A nanobody against threonylcarbamoyl-AMP synthase

The site on this threonylcarbamoyl-AMP synthase, from Gammaproteobacteria, poses a problem of mixed chemistry. Nonpolar side chains on an N-terminal helix and a neighbouring loop lie among acids, hydroxyls and exposed backbone, so a binder must cover the former without stranding the latter away from water. All structures and binding outcomes described here are computed, and none is an experimental measurement.

Target sequence: MIYLSSMHVETAVSTLKQGGILAYPTEAVWGLGCDPFNQQAVLKLLALKQRPMAKGLILIAANVEQVEPYLQLLSSQERERVIETWQNSKQPTTWVVPVNPDFPQWVRGEHLSVAIRVSAHPPVQAVCSAFGGAIISTSANITGQPTALTAEQIVTIFADGIDYILPASLGGQKNPSQIRDARTGAVLRPS

Starting nanobody: QVQLQESGGGLVQAGGSLRLSCAASGSNFWKLYEGWYRQAPGKEREFVATIFRLGSTKYADSVKGRFTISRDNAKNTVYLQMNSLKPEDTAVYYCAVDVLILTPNDETETYWGQGTQVTVSS

In silico complex, binder last:
């Protein structure tokens, strides 16, 4: 187990609060993140990945409380299913949830929905808890290229485009999370 | 390997100022954070200041308002400007750099300078 010091977490949080790009390990792959409500940060991240804004991005959080405000358009039954899955499923799951048109377009892209995941991975939990909210989650790759599996690969791929690399380990999952539609329950992408 | 060189310590009267420098050199590393610590005789080493990668700073309560950490990325050097010095600031001051070692195994390590003596006379 890699020891994640309080100074490592504080540096990641300072990076996020200043509109920087964070590279961090998730359960399966390295991800890139930033403050989802900082438009300049998100646009910089999209440019770094060569990703069109229209495609949208994922929000990742430490717990349900951090994402509960984004579940407002779901019925009680839909909301309970989403929360139960995040709390009880062994399989990491990203839910696509409906949002109002005034939700930041640089996060939702051209959709009236946003992809959200609650992570049990301790480094993600530490950063999101200390930051106080969800952050952007996207794979650490240039569009169409393989995703980074190590911090060394992050530096090779992105060079000076990354403002901080969280020195922690992947969580041992082989595949990224599945993606499901919150309204219908349908699997949009299997893991 | 990372090598750190502190300079700028010395003897100063209370109320005076000093500026410490810490120049880093080496290869195959990526800095995670950098800062200053100090150790007074008979006491444990204590945190003084850190500067984060994007320039925000953190200070120990005992030095807030008197000390300023800064960085010159072109020179790979971190500075500590110490104003309104007090006798209780007397200590050996160490710079520290926490790094990611750029190898296939991705390991972290903290490097420390040799220390520079600061003595504040009353």
């Amino acid at each position: 187990m890699i020891y994640l010091s309080s100074m490592h977490v504080e540096t990641a949080v300072s990076t996020l609060k200043q509109g920087g790009i964070l590279a961090y390990p998730t359960e399966a792959v390295w991800g890139l993140g930033c403050d989802p409500f900082n438009q300049q940060a998100v646009l910089k991240l999209l440019a770094l990945k060569q990703r069109p804004m229209a495609k949208g991005l994922i929000l990742i959080a430490a717990n349900v409380e951090q994402v509960e405000p984004y579940l407002q358009l779901l019925s009680s039954q839909e909301r309970e299913r989403v929360i139960e899955t995040w709390q009880n499923s062994k399989q990491p799951t990203t839910w696509v949830v409906p949002v109002n048109p005034d939700f930041p377009q640089w996060v939702r892209g051209e959709h009236l929905s946003v992809a959200i995941r609650v992570s049990a991975h301790p480094p993600v939990q530490a950063v999101c808890s200390a930051f106080g909210g969800a952050i952007i989650s996207t794979s650490a790759n240039i569009t169409g290229q393989p995703t980074a599996l190590t911090a060394e690969q992050i530096v090779t791929i992105f060079a000076d485009g990354i403002d901080y690399i969280l020195p922690a380990s992947l969580g041992g999952q082989k595949n990224p999370s599945q993606i499901r539609d919150a309204r219908t329950g349908a699997v949009l992408r299997p893991s | 390997q990372v090598q750190l060189q502190e300079s700028g310590g010395g003897l100063v009267q209370a109320g005076g100022s000093l500026r410490l420098s810490c120049a880093a050199s080496g290869s195959n590393f990526w800095k995670l954070y950098e800062g200053w610590y100090r150790q007074a005789p008979g006491k444990e080493r204590e945190f003084v200041a850190t500067i984060f990668r994007l320039g925000s700073t953190k200070y120990a309560d005992s030095v807030k308002g008197r000390f300023t950490i800064s960085r010159d990325n072109a020179k790979n050097t971190v500075y500590l400007q110490m104003n309104s010095l007090k006798p209780e600031d007397t200590a050996v001051y160490y710079c520290a750099v926490d790094v990611l070692i750029l190898t296939p195994n991705d390991e972290t390590e903290t490097y420390w300078g040799q220390g520079t003596q600061v003595t504040v006379s009353s």

Numbering runs sequentially along each chain rather than following an antibody scheme. Mutations are always in the binder, and target residues are identified as such. Each candidate is made from, and compared with, the parent sequence, meaning the best design so far.

Candidate 1. Leu32→Phe + Leu54→Val + Ser56→Gly + Leu102→Arg alters all three binding loops (CDRs). Leu32 packs against target His8, Tyr164 and Pro167, and Leu54 against target Thr15, Gln18 and Asp163. Ser56 hydrogen-bonds to target Ser14 and Gln18, while Leu102 grazes target Glu152 and Val155. The bottom line is poorer predicted binding. No reliable complex emerges; disturbed packing and the lost hydroxyl are both plausible causes.

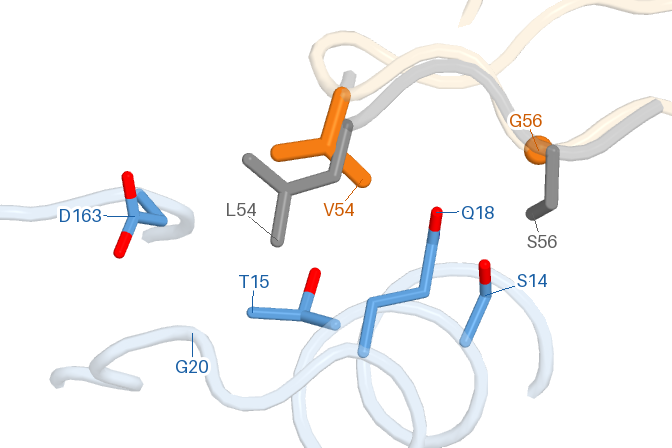
Leu54→Val and Ser56→Gly, overlaid on the parent's pose near target Ser14, Thr15, Gln18 and Asp163, with old side chains gray, new ones orange and target residues blue. In every panel, a dashed line is a polar contact in that particular model; the text counts only contacts that most of the models share.

Candidate 2. Leu32→Pro + Tyr33→Asp + Asp98→Leu + Leu102→Ile changes three neighbours of target His8: Leu32 and Tyr33 pack on it, and Asp98 hydrogen-bonds to it. Tyr33 also covers target Met7, and Leu102 is peripheral. Against the target, this variant is predicted to perform worse than the parent. Its placement is uncertain. Proline may distort CDR1, and aspartate is a poor partner for methionine.

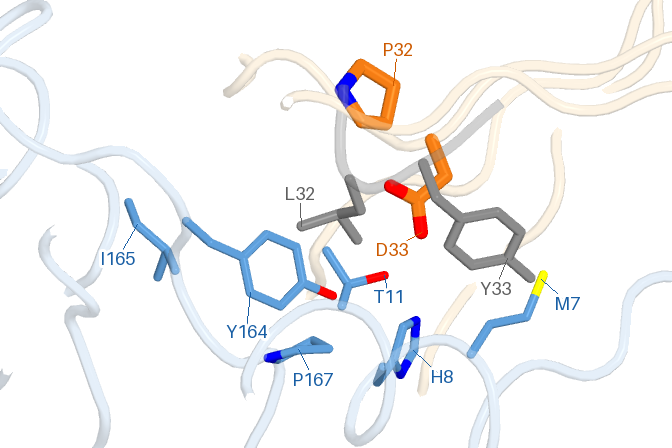
Leu32→Pro and Tyr33→Asp beside target Met7, His8, Tyr164 and Pro167.

Candidate 3. Arg53→Phe replaces a CDR2 residue that hydrogen-bonds to the backbone of target Asp163. Predicted binding after this mutation is reduced. No dependable pose is found, suggesting that this acidic spot favors a positive hydrogen-bond donor over a ring that cannot donate.

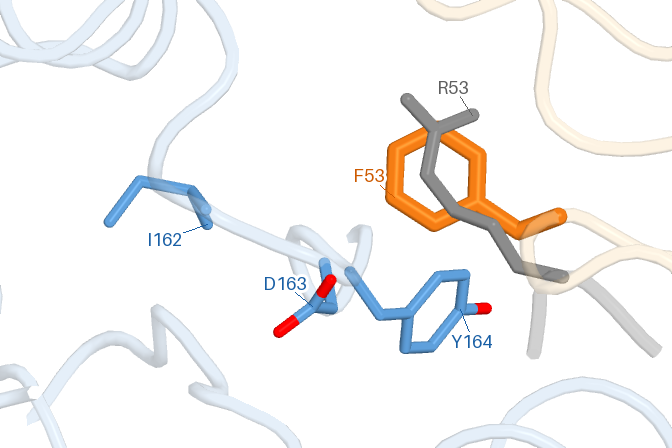
Arg53→Phe beside target Ile162, Asp163 and Tyr164.

Candidate 4. Asp98→Tyr exchanges the CDR3 acid that hydrogen-bonds to target His8. On balance, predicted binding is about the same, and the parent stands. Tyrosine keeps a hydrogen bond to the histidine and packs against it, while binder Trp30, Phe47 and Leu100 gain contacts with target Val155, Tyr3 and Ala151, respectively. A negative charge appears unnecessary here, and the added packing brings no clear benefit.

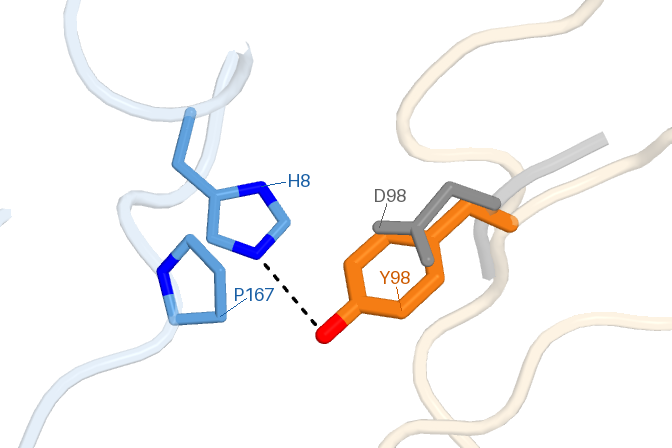
Asp98→Tyr beside target His8 and Pro167.

Candidate 5. Thr103→Gly + Asp106→Leu alters CDR3. Thr103 only brushes target Glu152, whereas Asp106 packs on target Thr150 and Ala151 and hydrogen-bonds to the backbone of Ala151 and Glu152. This variant is predicted to perform far better than the parent and replaces it. Leu106 settles against target Ile2, Pro167 and Ala168, Gly103 remains marginal, and binder Ser56 gains a backbone hydrogen bond with target Gln18. Trading an acid near a target glutamate for nonpolar packing probably helps, although glycine may contribute by letting the loop rearrange.

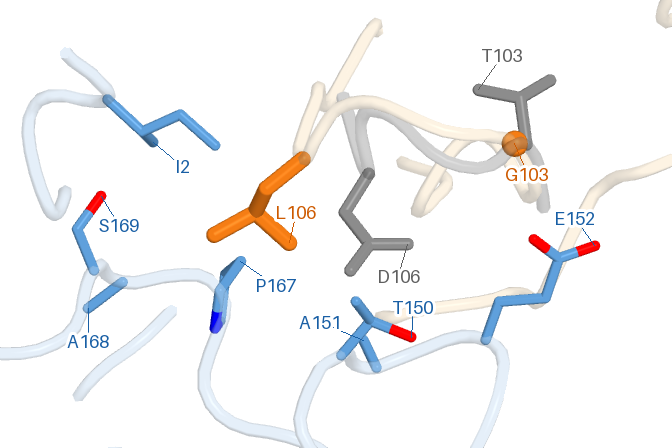
Asp106→Leu and Thr103→Gly among target Ile2, Ala151, Glu152, Pro167 and Ala168.

Candidate 6. Leu54→Arg replaces the side chain nestled among target Thr15, Gln18 and Asp163. Binding is predicted to fall sharply. The complex cannot be placed with confidence, despite the nearby aspartate that might pair with arginine. Leucine's shape presumably matters more in this niche than a possible salt bridge.

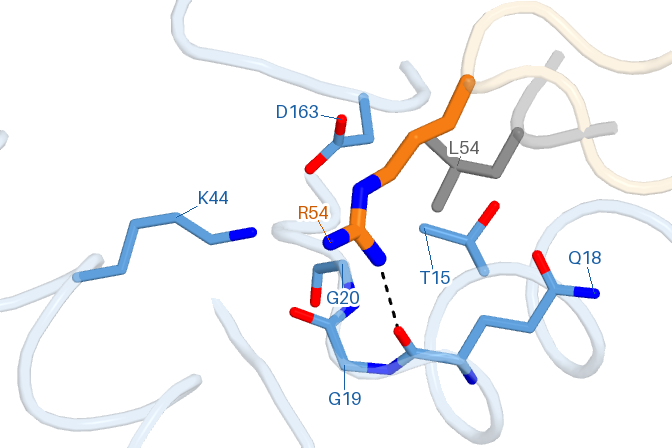
Leu54→Arg beside target Thr15, Gln18, Gly20 and Asp163.

Candidate 7. Leu32→Pro + Thr50→Val + Phe52→Val + Asp98→Tyr spans the site. Leu32 packs on target Tyr164 and Pro167, Thr50 grazes target Met7, Phe52 covers target Met7, Thr11 and Ser14, and Asp98 bonds to target His8. The net result is much poorer predicted binding, with no trustworthy pose. Tyr98 is tolerated alone in candidate 4, so suspicion falls on the proline and the valines.

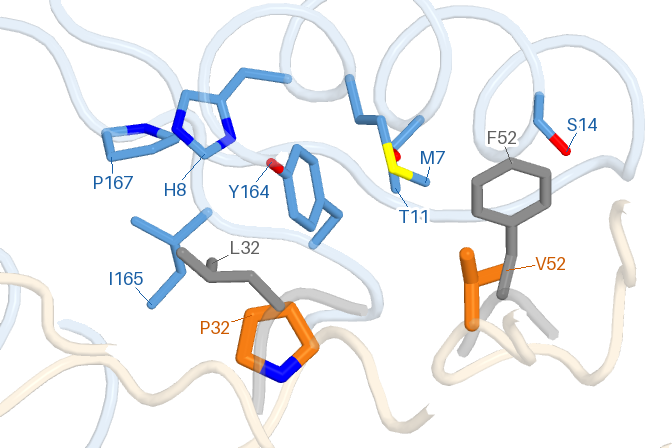
Leu32→Pro and Phe52→Val near target Met7, Thr11, Ser14, Tyr164 and Pro167.

Candidate 8. Arg53→Phe recurs in the current parent, where arginine packs on target Tyr164 as well as bonding to the target Asp163 backbone. The variant is predicted to perform far worse. Again no reliable pose forms, so an aromatic ring apparently cannot substitute for arginine, even beside a tyrosine.

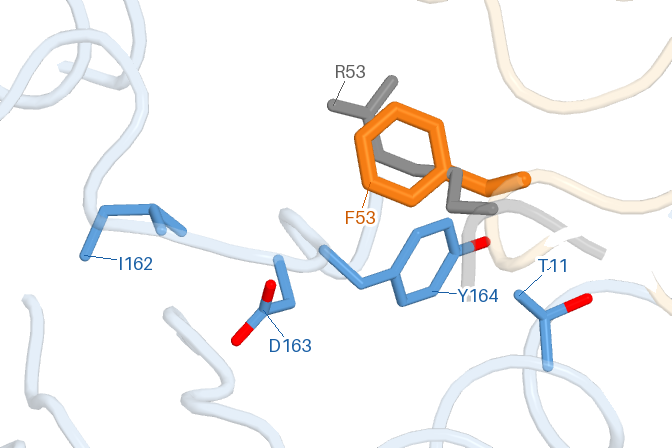
Arg53→Phe near target Thr11, Ile162, Asp163 and Tyr164.

Candidate 9. Leu32→Gly + Leu106→Thr shortens two side chains that meet target Pro167. Leu32 also touches target Tyr164, and Leu106 target Ile2 and Ala168. Predicted binding is essentially unchanged, and the parent is kept. Gly32 makes only glancing contact, while Thr106 packs on target Ala151 and Pro167. Binder Leu102 and Thr108 now reach target Val155 and His8, respectively, which may compensate. Neither leucine appears indispensable.

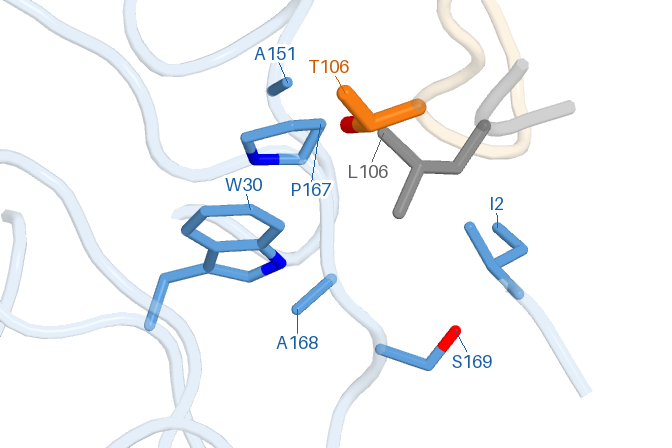
Leu106→Thr among target Ile2, Ala151, Pro167 and Ala168.

Candidate 10. Leu32→Glu + Leu54→Ile changes the residues resting on target Tyr164 and Pro167 and on target Thr15, Gln18 and Asp163, respectively. The upshot is much poorer predicted binding. No convincing complex results. Glutamate would bring charge to a largely nonpolar patch, and isoleucine's branch near the backbone may fit badly; either could be responsible.

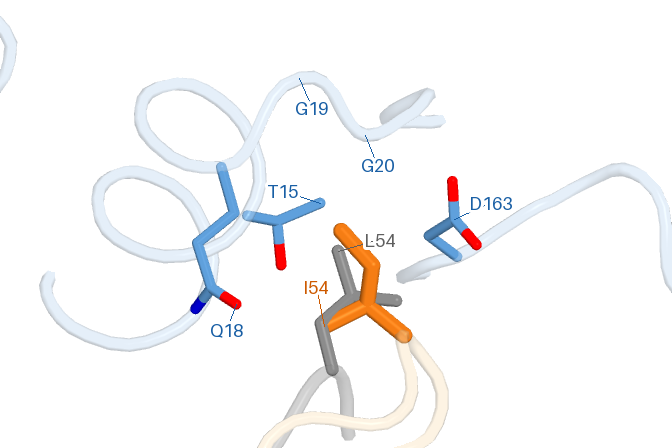
Leu54→Ile beside target Thr15, Gln18, Gly20 and Asp163.

Candidate 11. Leu32→Glu + Ser56→Asp + Leu106→Val + Thr108→Ser alters three residues packed around target Pro167, together with Ser56, which hydrogen-bonds to target Ser14 and Gln18. This variant is expected to bind far worse than the parent. Its pose is unresolved. Glu32 is shared with candidate 10, and adding acids at an already acidic site is a plausible liability, though shortening the CDR3 side chains may also matter.

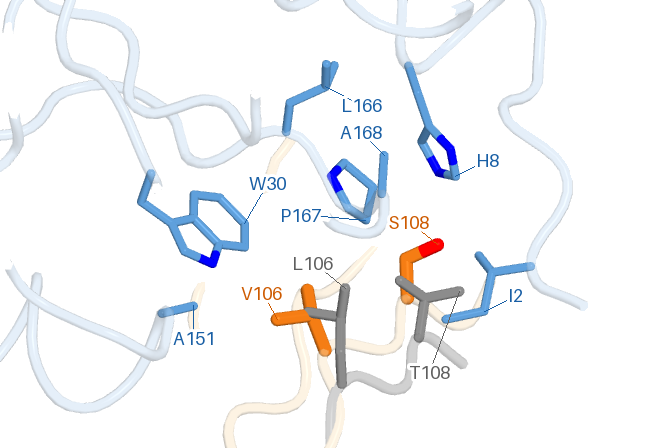
Leu106→Val and Thr108→Ser near target Ile2, His8, Pro167 and Ala168.

Candidate 12. Tyr33→Gln + Phe52→Asn + Ser56→His + Glu107→Asp mainly affects residues facing the target's first helix. There Tyr33 packs on Met7 and His8, Phe52 covers Met7, Thr11 and Ser14, and Ser56 bonds to Ser14 and Gln18. Glu107 skims target Ile2. Predicted binding is greatly reduced. Gln33 and Asn52 scarcely reach the helix, His56 packs on target Gln18 without hydrogen bonding, and binder Asp98 loses its bond to target His8. The amides probably cover this surface too poorly.

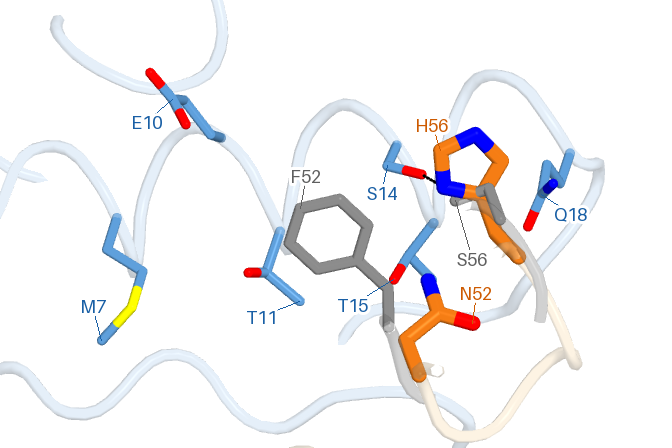
Phe52→Asn and Ser56→His along target Met7, Thr11, Ser14 and Gln18.

Candidate 13. Leu32→Gly + Ser56→Arg + Leu100→Ile + Pro104→Leu changes the contacts of Leu32 with target Tyr164 and Pro167, Ser56 with target Ser14 and Gln18, and Leu100 with target Ile165. Pro104 lies at the fringe, by target Glu152. The bottom line is poorer predicted binding. Arg56 keeps a backbone bond to target Gln18 but approaches target Lys17, Ile100 shifts to target Tyr164 and Pro167, and Gly32 and Leu104 make little contact. Repulsion from the lysine may contribute, as may binder Leu106 losing target Ala168.

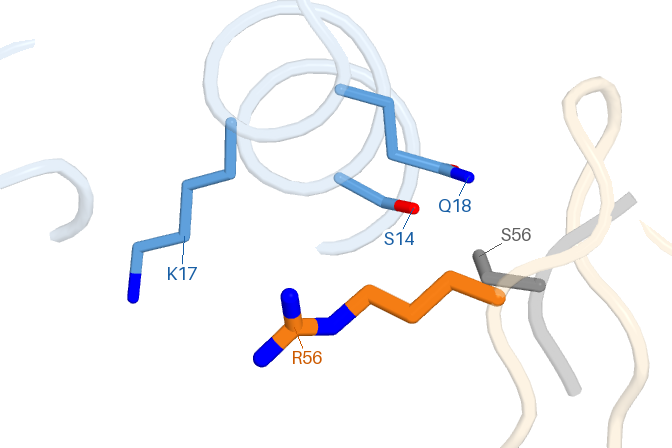
Ser56→Arg beside target Ser14, Lys17 and Gln18.

Candidate 14. Phe52→Ile replaces the ring lying across target Met7, Thr11 and Ser14. This variant is predicted to perform far better and becomes the parent. Ile52 packs on target Thr11 and Ser14 but no longer on Met7, and binder Ser56 loses its hydrogen bonds to the helix. These losses do not explain the gain; possibly the more compact side chain lets CDR2 sit more comfortably.

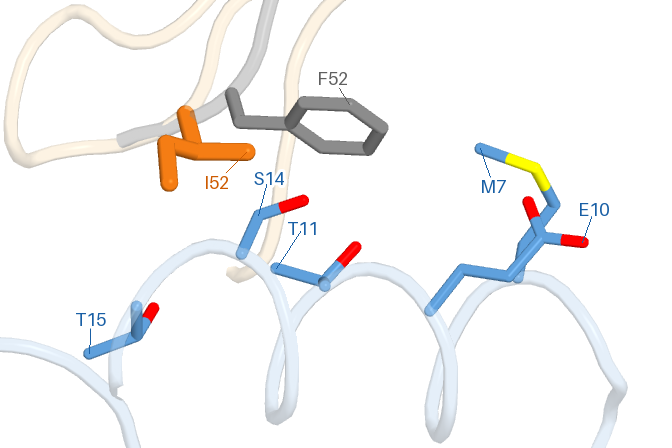
Phe52→Ile along target Met7, Glu10, Thr11 and Ser14.

Candidate 15. Leu32→Ile + Gly103→Ala + Pro104→Tyr + Thr108→Val alters two residues packed on target Pro167, Leu32 and Thr108, and two that lightly touch target Glu152. Predicted binding drops steeply, and no firm pose remains. Replacing both glycine and proline may reshape CDR3, or isoleucine may fit CDR1 poorly; the effects cannot be separated.

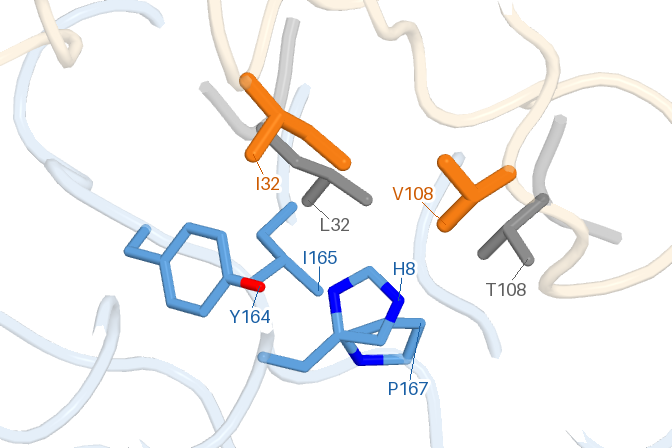
Leu32→Ile and Thr108→Val near target His8, Tyr164, Ile165 and Pro167.

Candidate 16. Phe29→Tyr + Trp30→Phe + Tyr33→Leu + Thr108→Val centres on CDR1. Phe29 has no persistent target contact, Trp30 packs on target Val155, Tyr164 and Ile165, Tyr33 on target Met7, and Thr108 on target Pro167. The net result is improved predicted binding, and all four mutations carry forward. Phe30 and Val108 keep their partners, and Tyr29 still makes no steady contact. Leu33 adds target Leu4, while binder framework Tyr37 now packs on target Met1 and Ile2 and bonds to the Ile2 backbone. Smaller CDR1 side chains may let the target's N-terminus approach, though no mutation is isolated.

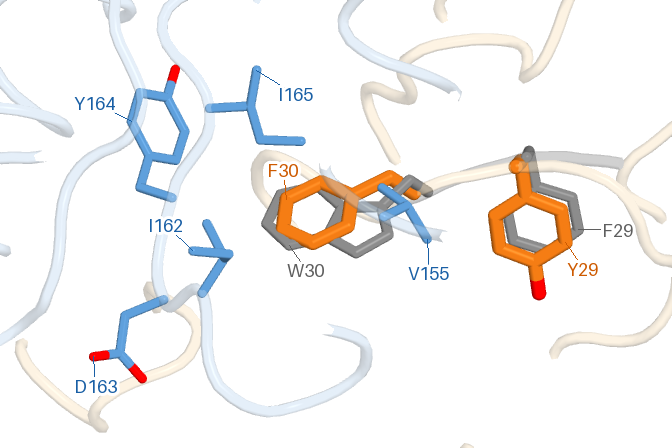
Trp30→Phe and Phe29→Tyr near target Val155, Asp163, Tyr164 and Ile165.

Candidate 17. Phe30→Tyr + Ile52→Phe + Leu106→Gly + Val108→Gly affects three packing sites. Phe30 meets target Val155, Tyr164 and Ile165, Ile52 meets target Thr11 and Ser14, and Leu106 and Val108 flank target Pro167. The variant is predicted to perform far worse than the parent. It has no reliable placement, probably because it reverses the favorable mutation of candidate 14 and strips the cover from the proline.

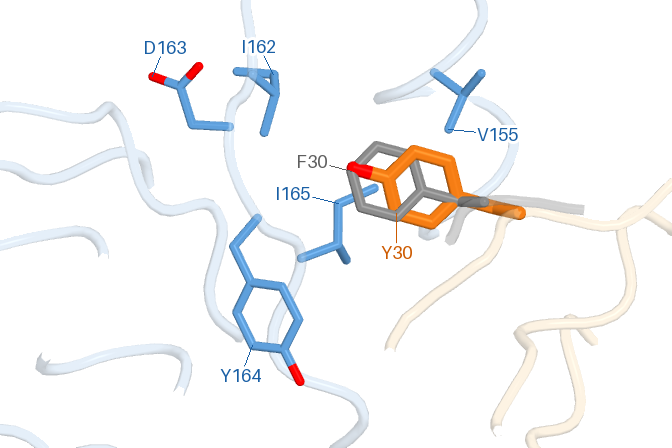
Phe30→Tyr beside target Val155, Ile162, Tyr164 and Ile165.

Candidate 18. Phe30→Met + Ile52→Val changes the ring against target Val155, Tyr164 and Ile165 and the side chain against target Thr11 and Ser14. Predicted binding is greatly reduced, and the pose becomes uncertain. Both replacements are nonpolar, so shape is the likely issue: methionine lacks a rigid flat face, and valine may be too short.

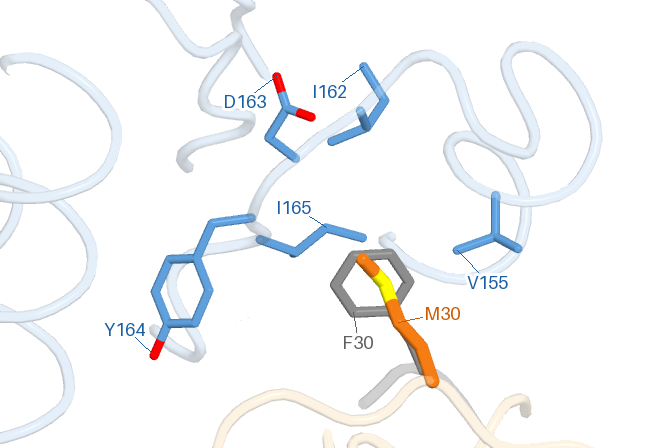
Phe30→Met beside target Val155, Ile162, Tyr164 and Ile165.

The best design overall is candidate 16, which carries Phe29→Tyr + Trp30→Phe + Tyr33→Leu + Phe52→Ile + Thr103→Gly + Asp106→Leu + Thr108→Val. It has a confidently modelled interface and is predicted to bind far better than the starting nanobody.

Final sequence: QVQLQESGGGLVQAGGSLRLSCAASGSNYFKLLEGWYRQAPGKEREFVATIIRLGSTKYADSVKGRFTISRDNAKNTVYLQMNSLKPEDTAVYYCAVDVLILGPNLEVETYWGQGTQVTVSS

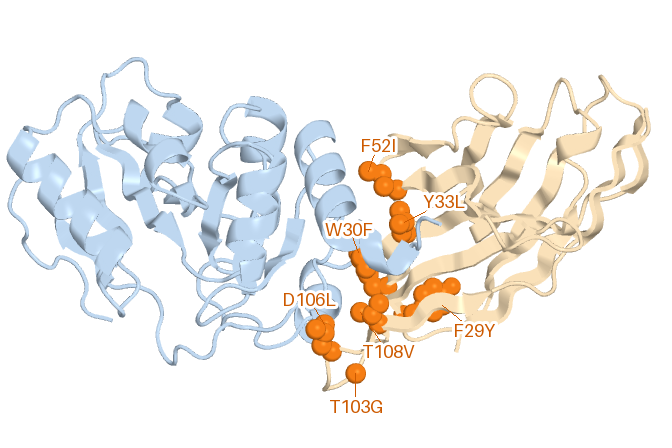
The whole final complex, with the target pale blue, the binder pale orange and side chains that differ from the start as orange spheres.

The predictions favor well-fitted nonpolar side chains across this site. On the target's first helix, the clearest preferences are binder Ile52 against Thr11 and Ser14 and binder Leu54 among Thr15, Gln18 and Asp163, with binder Leu33 covering Leu4 and Met7. The target's Val155, Tyr164 and Ile165 accommodate an aromatic residue at binder position 30, while its Pro167 is covered by binder Leu32, Leu106 and Val108, with some latitude at 32 and 106. Binder framework Tyr37, Arg45 and Phe47 extend the interface over the target's N-terminus.

The favored polar features are binder Arg53 beside target Asp163, although it only packs there in the final model, and a hydrogen-bonding partner at binder position 98 for target His8. Binder Lys58 also forms a salt bridge with target Glu10, but its contribution is untested. Single mutations argue against phenylalanine at binder positions 52 and 53 and arginine at 54. Combined mutations more tentatively disfavor proline or glutamate at 32, amides at 33 and 52, valine at 52, charge at 56, and removing the side chains that cover target Pro167 from CDR3.